# Reading a helical binder interface on FliS, one candidate at a time

The target is the flagellar biosynthesis protein FliS from *Aequoribacter fuscus*.

Target sequence: MLFKEVTSFLNTWDYHRSNRDIAGKVECVNKAIQILLGLKECLDTDAGGSLAETLSELYDYCIRIIIRANAQNDEQRMREVLFIISELNLAWETIPPSYHNFRSVKS

Starting binder: SDIEELASILSKLKKMLKDSGDDEVKELLEKAEKVLEDPDEPDAMSKMIKLIVKMMKIAIPEEAEAAENN

Structure prediction before any mutation:
């Protein structure tokens, strides 16, 4: 799931939250975390240097915020962190492929 | 703590953007330093992450352009 669909995620997560469907809530969160882990794997911190390393650390932080917001049923914080991830991913997509998957494509 | 992790990220951003000369970058860094002076405020974490995001959105294209030009 691409984070371009933040609104769709928020509606689904909120639906499960409102219906006290814990399993559905957790499933949404797990999908979001898998996307973030995928974004981190696309970062080549050895070749991308300090910028890639910094973005990777920021993604790690965002994962923790998602987990906390889900546990606390904090819709506003969930909305904020998902929007932040969306903006970071958009900025990252506008750079040359050499910063993205240079090493993984070549291996 | 979370605020300490964000402070570490901020330190890395300061190094990357130190020579920018961009007034917006300088203002963002000053605001982030002020947030660290009072980390116990209820919205300190939200303010810090938003400032870091803005700085990342500047740093990402600048680093890509510098690398491509060389």
């Amino acid at each position: 799931m691409l984070f371009k669909e933040v609104t769709s995620f928020l509606n689904t997560w909120d639906y499960h939250r409102s219906n006290r469907d814990i399993a559905g809530k957790v499933e949404c969160v797990n999908k979001a975390i898998q996307i973030l882990l995928g974004l981190k794997e696309c970062l080549d911190t050895d070749a991308g240097g300090s910028l890639a390393e910094t973005l990777s650390e920021l993604y790690d932080y965002c994962i923790r915020i998602i987990i906390r917001a889900n546990a606390q049923n904090d819709e506003q914080r969930m909305r904020e962190v998902l929007f932040i991830i969306s903006e970071l991913n958009l900025a990252w997509e506008t750079i040359p492929p050499s910063y993205h998957n240079f090493r993984s494509v070549k291996s | 703590s979370d605020i300490e992790e964000l402070a570490s990220i901020l330190s890395k951003l300061k190094k990357m953007l130190k020579d920018s000369g961009d007034d917006e970058v300088k203002e963002l860094l000053e605001k982030a330093e002020k947030v660290l002076e009072d980390p116990d405020e209820p919205d300190a974490m939200s303010k810090m992450i938003k400032l870091i995001v803005k700085m990342m959105k500047i740093a990402i294209p600048e680093e890509a352009e510098a690398a491509e030009n060389n």

Every structure and every outcome below is computed by a model; none of it has been measured in an experiment.

## 1. Met45His + Ile49Val

Both positions are on binder helix 3. In the starting design, Met45 rests on the target's Tyr61, and Ile49 touches the target's Tyr61 and Ile84.

True or false: the Met45His + Ile49Val candidate outperforms the starting design in binding the target.

Prediction: True, it is expected to outperform it, and it becomes the current lead. His45 now hydrogen-bonds to the target's Tyr61 and Glu80 and lies against Arg77, while Val49 touches Phe83 and Ile84. A polar ring probably suits this mixed, charged patch better than Met does, though the two substitutions are not separated.

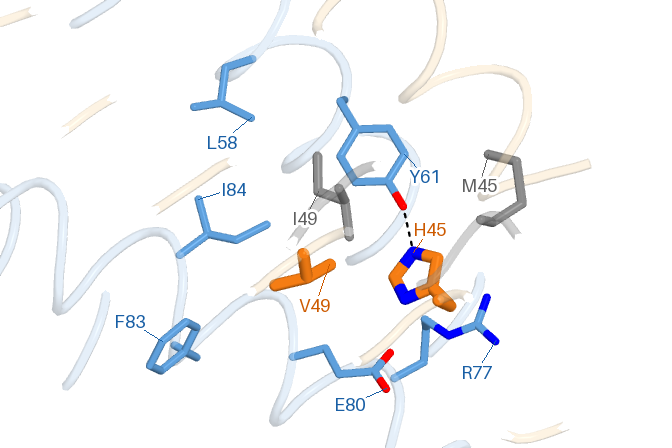
Met45His and Ile49Val, old side chains in gray and new ones in orange, with the target's Leu58, Tyr61, Arg77, Glu80, Phe83 and Ile84 in blue. Each close-up shows one of several predicted models, with close polar atoms joined by dashes; the text goes by what most predictions agree on, which may be fewer bonds.

## 2. Ser46Thr + Val49Ala + Ala64Glu

All three are on binder helix 3. Ser46 only grazes the target's Glu80, Val49 touches Phe83 and Ile84, and Ala64 sits against Ile95 and Tyr99.

Can you tell me whether binding gets worse or better with this candidate?

Prediction: Worse, most likely; the lead stays. Ala49 keeps Ile84 but loses Phe83. Glu64 trades Ile95 for Pro96, stays on Tyr99 and hydrogen-bonds to it through its own backbone. The smaller side chain at 49 probably covers less of the apolar surface, but the three changes came together.

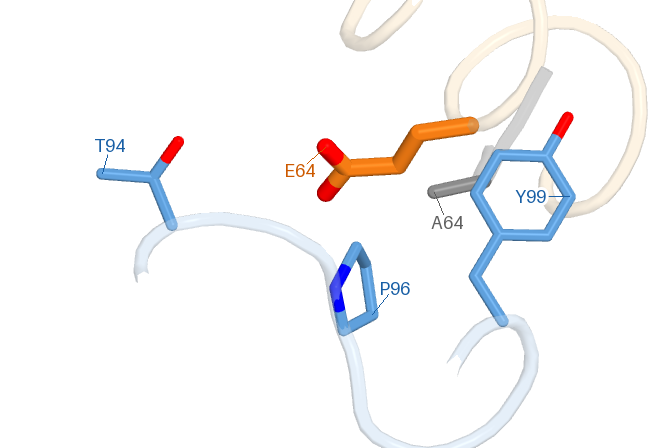
Ala64Glu, with the old binder laid onto the new pose, beside the target's Thr94, Pro96 and Tyr99.

## 3. Val53Gln + Glu63Arg

Val53, mid-helix 3 on the binder, touches the target's Phe83, Ile84 and Glu87. Glu63, further along, rests on Leu51.

What is the binding verdict on Val53Gln + Glu63Arg?

Prediction: Unfavorable, with weaker binding expected; the lead stays. Gln53 keeps Ile84 and Glu87 but gives up Phe83, and Arg63 still reaches only Leu51. A likely reason is that a polar amide is a poor replacement for Val beside Phe83 and Ile84.

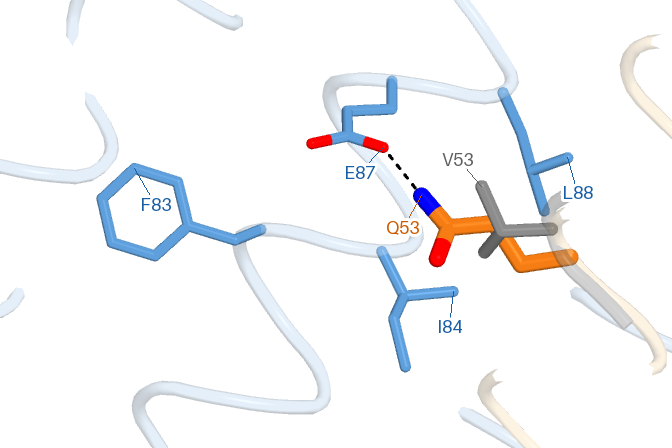
Val53Gln next to the target's Phe83, Ile84, Glu87 and Leu88.

## 4. Lys50Tyr + Ala64Met

On binder helix 3, Lys50 lies along the target's Phe83, and Ala64 touches Ile95 and Tyr99.

For a short answer: what is the expected effect of Lys50Tyr + Ala64Met on binding?

Prediction: Expected to have no real effect; the lead stays. Tyr50 remains on Phe83. Met64 reaches Phe102 and keeps Tyr99, but leaves Ile95. Elsewhere, the binder's Glu5 loses its salt bridge with the target's Arg68, which may offset anything the larger side chains gain.

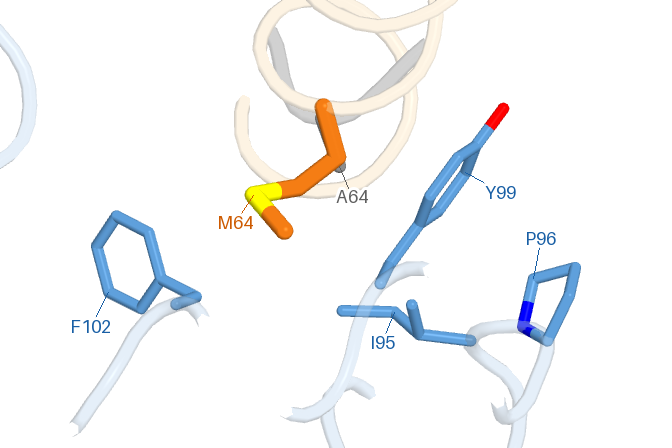
Ala64Met near the target's Ile95, Pro96, Tyr99 and Phe102.

## 5. Glu5Thr + Ile9Met + His45Glu

Binder helix 1 supplies Glu5, which touches Tyr61 and forms salt bridges with the target's Arg64 and Arg68, and Ile9, which contacts Glu57, Leu58 and Tyr61. On helix 3, His45 hydrogen-bonds to Tyr61 and Glu80.

Is this candidate predicted to strengthen or weaken binding?

Prediction: Neither; predicted binding stays about the same, and so does the lead. Thr5 only brushes Arg64. Met9 keeps Glu57 and Leu58 and adds Thr54. Glu45 keeps the hydrogen bond to Tyr61 and forms a salt bridge with Arg77, a new charge pairing that may compensate for those lost at position 5.

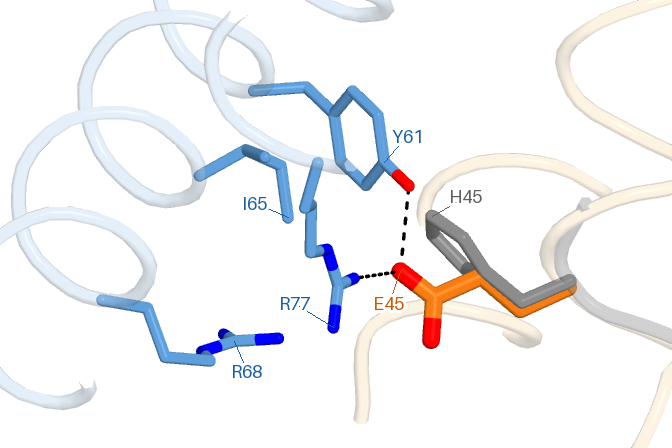
His45Glu, with the old binder laid onto the new pose, among the target's Tyr61, Ile65, Arg68 and Arg77.

## 6. Glu5Thr + Met16Ile + Lys26Gln

Glu5 is again the residue paired with the target's Arg64 and Arg68. Met16, near the end of binder helix 1, touches Ser50, Leu51 and Thr54. Lys26, on helix 2, has no steady contact with the target.

True or false: this candidate outperforms the current lead.

Prediction: False, the two are expected to tie, so the lead stays. Thr5 keeps Tyr61 but neither salt bridge. Ile16 holds Ser50 and Leu51 without Thr54, and Gln26 remains clear of the target. Position 16 stays apolar, which may be why little is lost there.

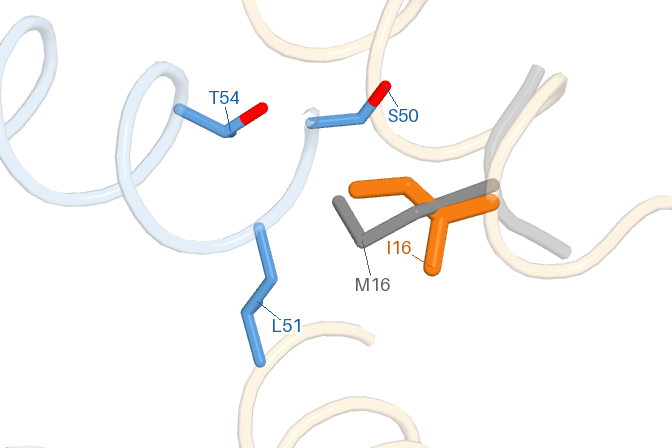
Met16Ile facing the target's Ser50, Leu51 and Thr54.

## 7. Leu6Ile + Ile60Trp

Leu6, on binder helix 1, rests on the target's Tyr61. Ile60, on helix 3, touches Ile95.

Does binding get worse or better with Leu6Ile + Ile60Trp?

Prediction: Most likely neither; the lead stays. Ile6 remains on Tyr61. Trp60 leaves Ile95 and spreads over the target's Leu51, Leu55, Leu88 and Trp92. The contacts don't explain why this broader apolar coverage brings no predicted gain.

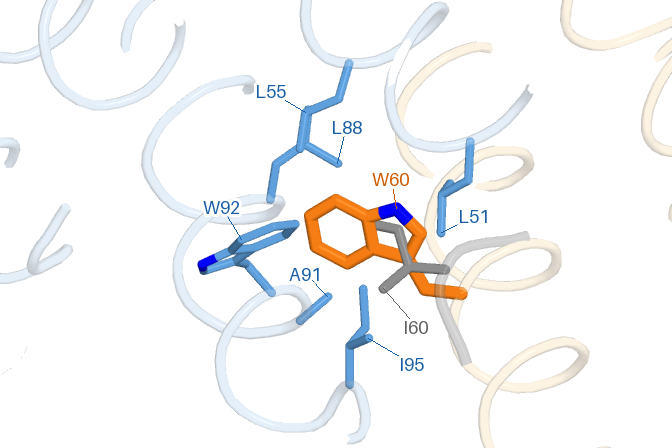
Ile60Trp amid the target's Leu51, Leu55, Leu88, Ala91, Trp92 and Ile95.

## 8. Pro61Ala + Glu63His

Both are on binder helix 3. Pro61 only skims the target's Ile95, and Glu63 rests on Leu51.

What is the binding verdict on Pro61Ala + Glu63His?

Prediction: Favorable, with stronger binding expected; this candidate becomes the current lead. Ala61 has no steady contact. His63 keeps Leu51, adds Phe102, and its side chain hydrogen-bonds to the backbone of the target's Tyr99. That added polar contact is a plausible source of the gain, though Pro61Ala may contribute too.

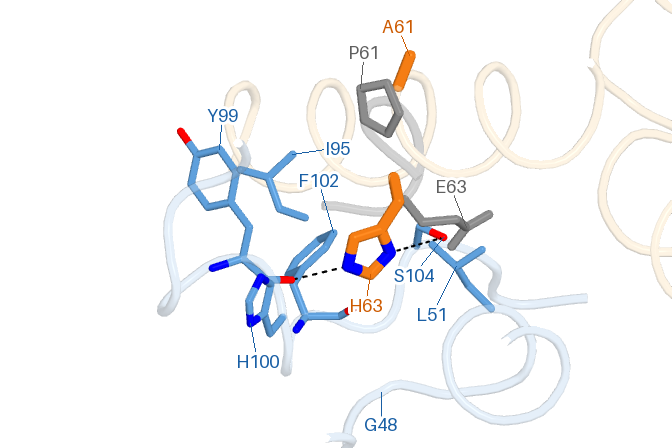
Glu63His and Pro61Ala with the target's Gly48, Leu51, Ile95, Tyr99, His100, Phe102 and Ser104.

## 9. Met16Gln + Ala59Gly + Ala67Ile

Met16 contacts the target's Ser50, Leu51 and Thr54. On binder helix 3, Ala59 just grazes Leu51, while Ala67 touches Tyr99 and Phe102.

What effect on binding should be expected here?

Prediction: Expected to diminish binding; the lead stays. Gln16 hydrogen-bonds to Thr54 and to the backbone of Ser50, but no longer covers Leu51. Gly59 changes little in contact, and Ile67 keeps only Tyr99. Losing apolar contact at 16 is a likely cost, but the other two substitutions could share the blame.

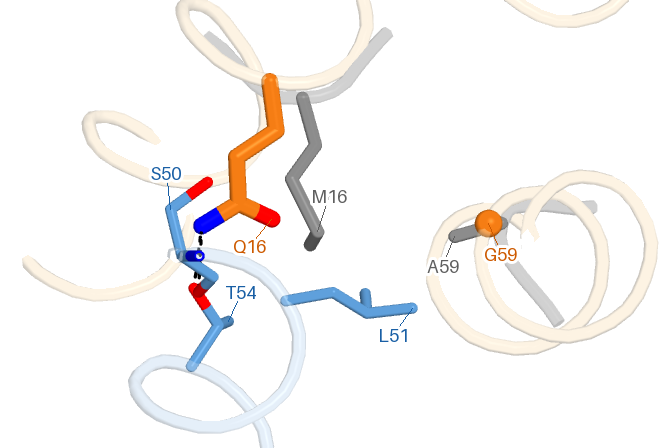
Met16Gln and Ala59Gly by the target's Ser50, Leu51 and Thr54.

## 10. Ile52Leu + Ala66Glu

On binder helix 3, Ile52 sits against the target's Leu58, and Ala66 comes only marginally near Phe102.

Is this candidate predicted to strengthen or weaken binding?

Prediction: Predicted to weaken it, by a large margin; the lead stays. Leu52 has only a slight touch on Leu58, and Glu66 has no steady contact. The binder's Glu5 also loses its salt bridge with Arg68. These shifts look too small to explain so large a drop, and the two substitutions can't be told apart.

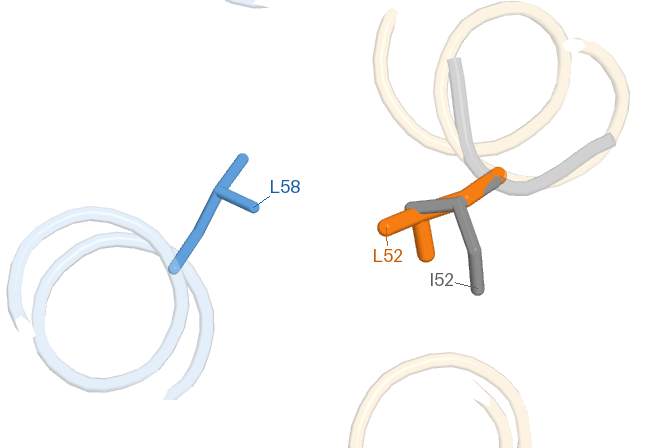
Ile52Leu opposite the target's Leu58.

## 11. Glu5Asp + Lys57Phe + Ala67Asp

Glu5 pairs with the target's Arg64 and Arg68. On binder helix 3, Lys57 forms a salt bridge with Glu87, and Ala67 touches Tyr99 and Phe102.

True or false: this candidate outperforms the current lead.

Prediction: False, it is expected to underperform, and the lead stays. Asp5 keeps Arg64 but not Arg68. Phe57 abandons Glu87 for Leu90, Ala91 and Thr94. Asp67 keeps Tyr99 and loses Phe102; a charged group beside these aromatic rings may be part of the problem, though the trial cannot isolate it.

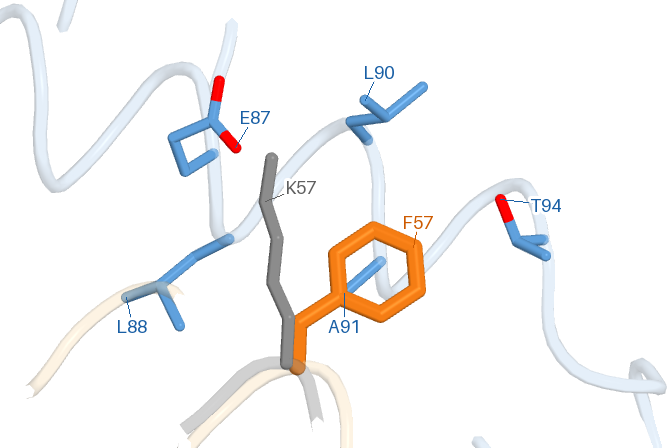
Lys57Phe near the target's Glu87, Leu88, Leu90, Ala91 and Thr94.

## 12. Ser46Glu + His63Glu

Ser46 lies at the fringe of the target's Glu80. His63 touches Leu51 and Phe102, and its side chain hydrogen-bonds to the backbone of Tyr99.

Does binding get worse or better with Ser46Glu + His63Glu?

Prediction: Worse, most likely; the lead stays. Glu46 has no steady contact, and Glu63 keeps only Leu51. The lost hydrogen bond at 63 is a likely contributor, in line with the earlier gain when His arrived there, but Ser46Glu may also matter.

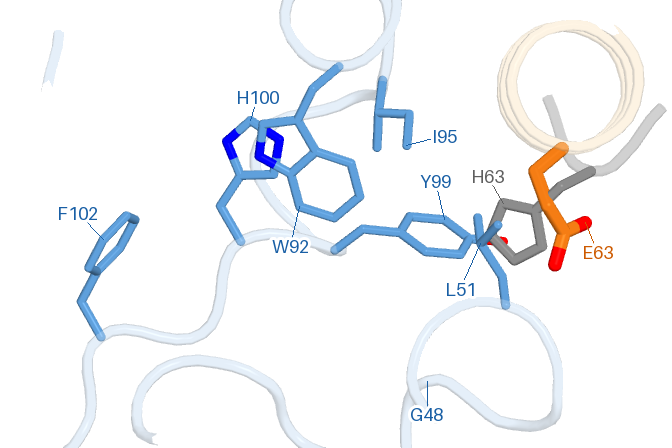
His63Glu around the target's Gly48, Leu51, Trp92, Ile95, Tyr99, His100 and Phe102.

## 13. Asp19Glu + Ala66Pro

Asp19 is in a binder loop, away from the target. Ala66, on helix 3, makes only marginal contact with Phe102.

What is the binding verdict on Asp19Glu + Ala66Pro?

Prediction: Unfavorable, with weaker binding expected; the lead stays. Neither new residue has a steady contact, and the neighboring Ala67 loses the target's Tyr99. Proline cannot supply the backbone hydrogen bond that helices normally use, so it may disturb this end of helix 3.

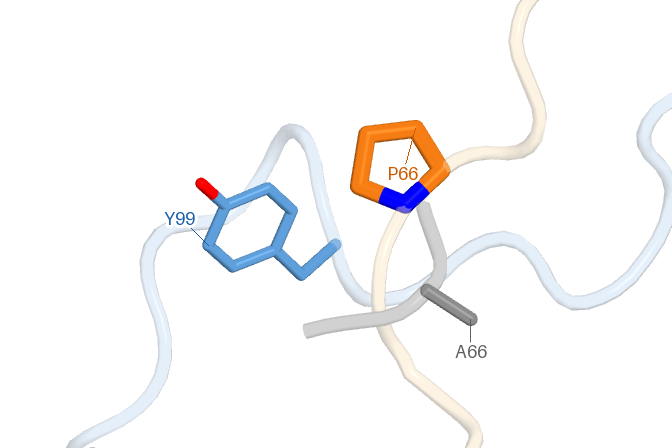
Ala66Pro, with the old binder laid onto the new pose, and the target's Tyr99.

## 14. Ser46Arg + Ala67Phe

On binder helix 3, Ser46 is at the edge of the target's Glu80, and Ala67 touches Tyr99 and Phe102.

What is the expected effect of Ser46Arg + Ala67Phe on binding?

Prediction: Expected to diminish binding; the lead stays. Arg46 still makes only slight contact with Glu80, and Phe67 loses both aromatic neighbors. The likely reason is size: the space that accepts Ala may not accept a large ring.

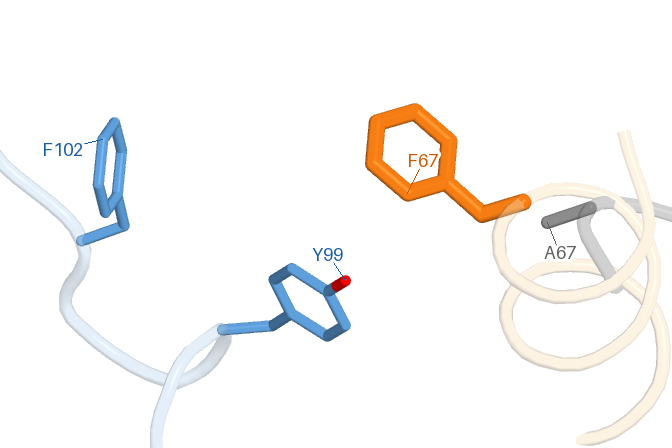
Ala67Phe and the target's Tyr99 and Phe102.

## 15. Val53Ile + Ala64Thr

Val53 touches the target's Phe83, Ile84 and Glu87; Ala64 touches Ile95 and Tyr99. Both are on binder helix 3.

Is this candidate predicted to strengthen or weaken binding?

Prediction: Neither; predicted binding stays about the same, and the lead stays. Ile53 keeps all of Val53's contacts, and Thr64 keeps Tyr99 but not Ile95. Val and Ile are both apolar and branched, which probably makes them near-equivalents here.

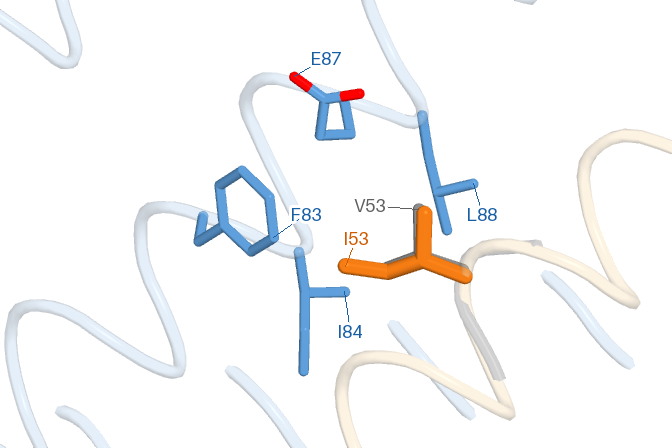
Val53Ile against the target's Phe83, Ile84, Glu87 and Leu88.

## 16. Lys18Gln + Lys57Tyr

Lys18, on binder helix 1, has no steady contact with the target. Lys57, on helix 3, forms a salt bridge with the target's Glu87.

True or false: this candidate outperforms the current lead.

Prediction: False, a tie is expected, so the lead stays. Gln18 remains out of contact. Tyr57 gives up Glu87 and turns to Ala91 and Thr94. The salt bridge at 57 therefore looks dispensable, at least in this combination.

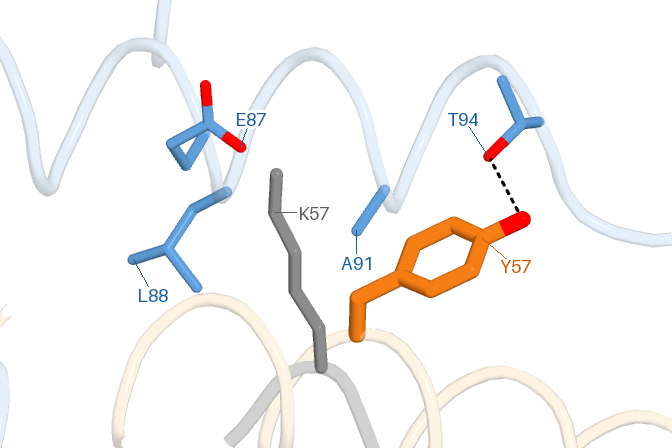
Lys57Tyr beside the target's Glu87, Leu88, Ala91 and Thr94.

## 17. Glu27Arg + His45Arg + Lys57Ala

Glu27, on binder helix 2, has no steady contact. His45 hydrogen-bonds to the target's Tyr61, Arg77 and Glu80, and Lys57 pairs with Glu87.

Does binding get worse or better with this candidate?

Prediction: Better, most likely; it becomes the current lead. Arg27 also stays out of contact, and Ala57 only skims Ala91. Arg45 keeps the hydrogen bond to Tyr61 and gains a salt bridge with Glu80, which may outweigh having like charge close to Arg68 and Arg77. No single substitution can claim the gain.

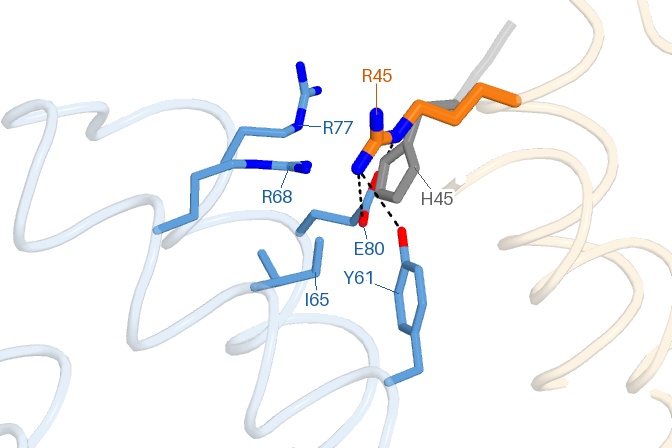
His45Arg among the target's Tyr61, Ile65, Arg68, Arg77 and Glu80.

## 18. Gly21Asp + Glu30Ala

Gly21, in a binder loop, and Glu30, on helix 2, both lack steady contact with the target.

What is the binding verdict on Gly21Asp + Glu30Ala?

Prediction: Indifferent, with no real change expected; the lead stays. Asp21 and Ala30 are out of contact too, so a flat result is plausible.

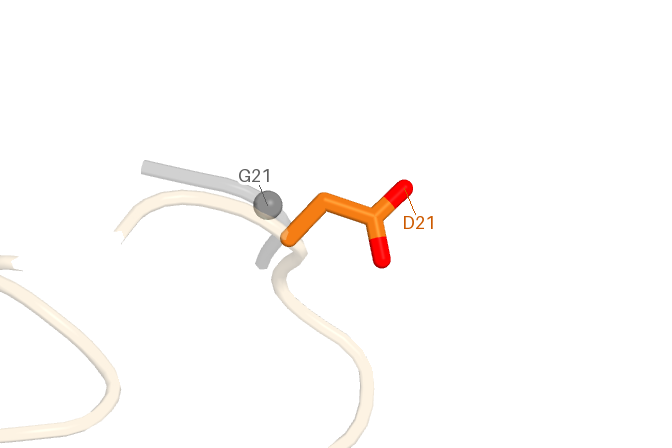
Gly21Asp, with no target residue close enough to be drawn.

## The final design

The best design overall is the Glu27Arg + His45Arg + Lys57Ala candidate, which also carries Ile49Val, Pro61Ala and Glu63His. Its predicted binding is far better than that of the starting design.

Final binder: SDIEELASILSKLKKMLKDSGDDEVKRLLEKAEKVLEDPDEPDARSKMVKLIVKMMAIAIAEHAEAAENN

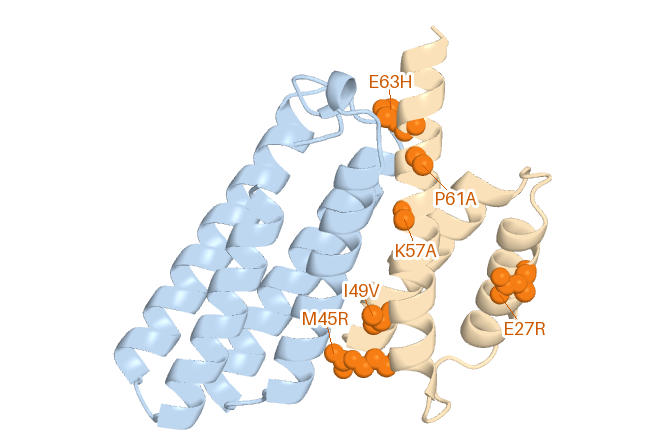
The whole final complex, target in pale blue and binder in pale orange, with side chains that differ from the start as orange spheres.

## What this target wants from a binder

The predictions favor two helices with apolar centers and charged edges. On binder helix 1, Leu6, Ile9, Leu13 and Met16 cover the target from Tyr61 down to Leu51. Position 16 tolerates Ile, while Gln appears in a weaker candidate. Asp2 and Glu5 face the target's arginines and Lys12 faces Glu53 and Glu57, although Thr at 5 twice accompanies a tie.

On helix 3, the predictions favor Val or Ile at 53, against Phe83 and Ile84, and caution against a polar Gln there. At 49, Val looks safer than Ala. Ile52 is best kept, given the large drop in the candidate that changed it, though Ala66Glu was also present. Position 45 favors a polar or charged side chain able to engage Tyr61 together with Glu80 or Arg77; Arg is in the final design. Position 57 does not appear to need its salt bridge.

Near the end of helix 3, His at 63 is favored over Glu, although its hydrogen bond to Tyr99 is not a steady feature of the final model. Small Ala residues look best at 66 and 67: every candidate that replaced either is predicted to be weaker, always alongside other changes. Position 64 tolerates Met or Thr, but Glu there came with a loss. Bigger is not automatically better, as Trp at 60 shows.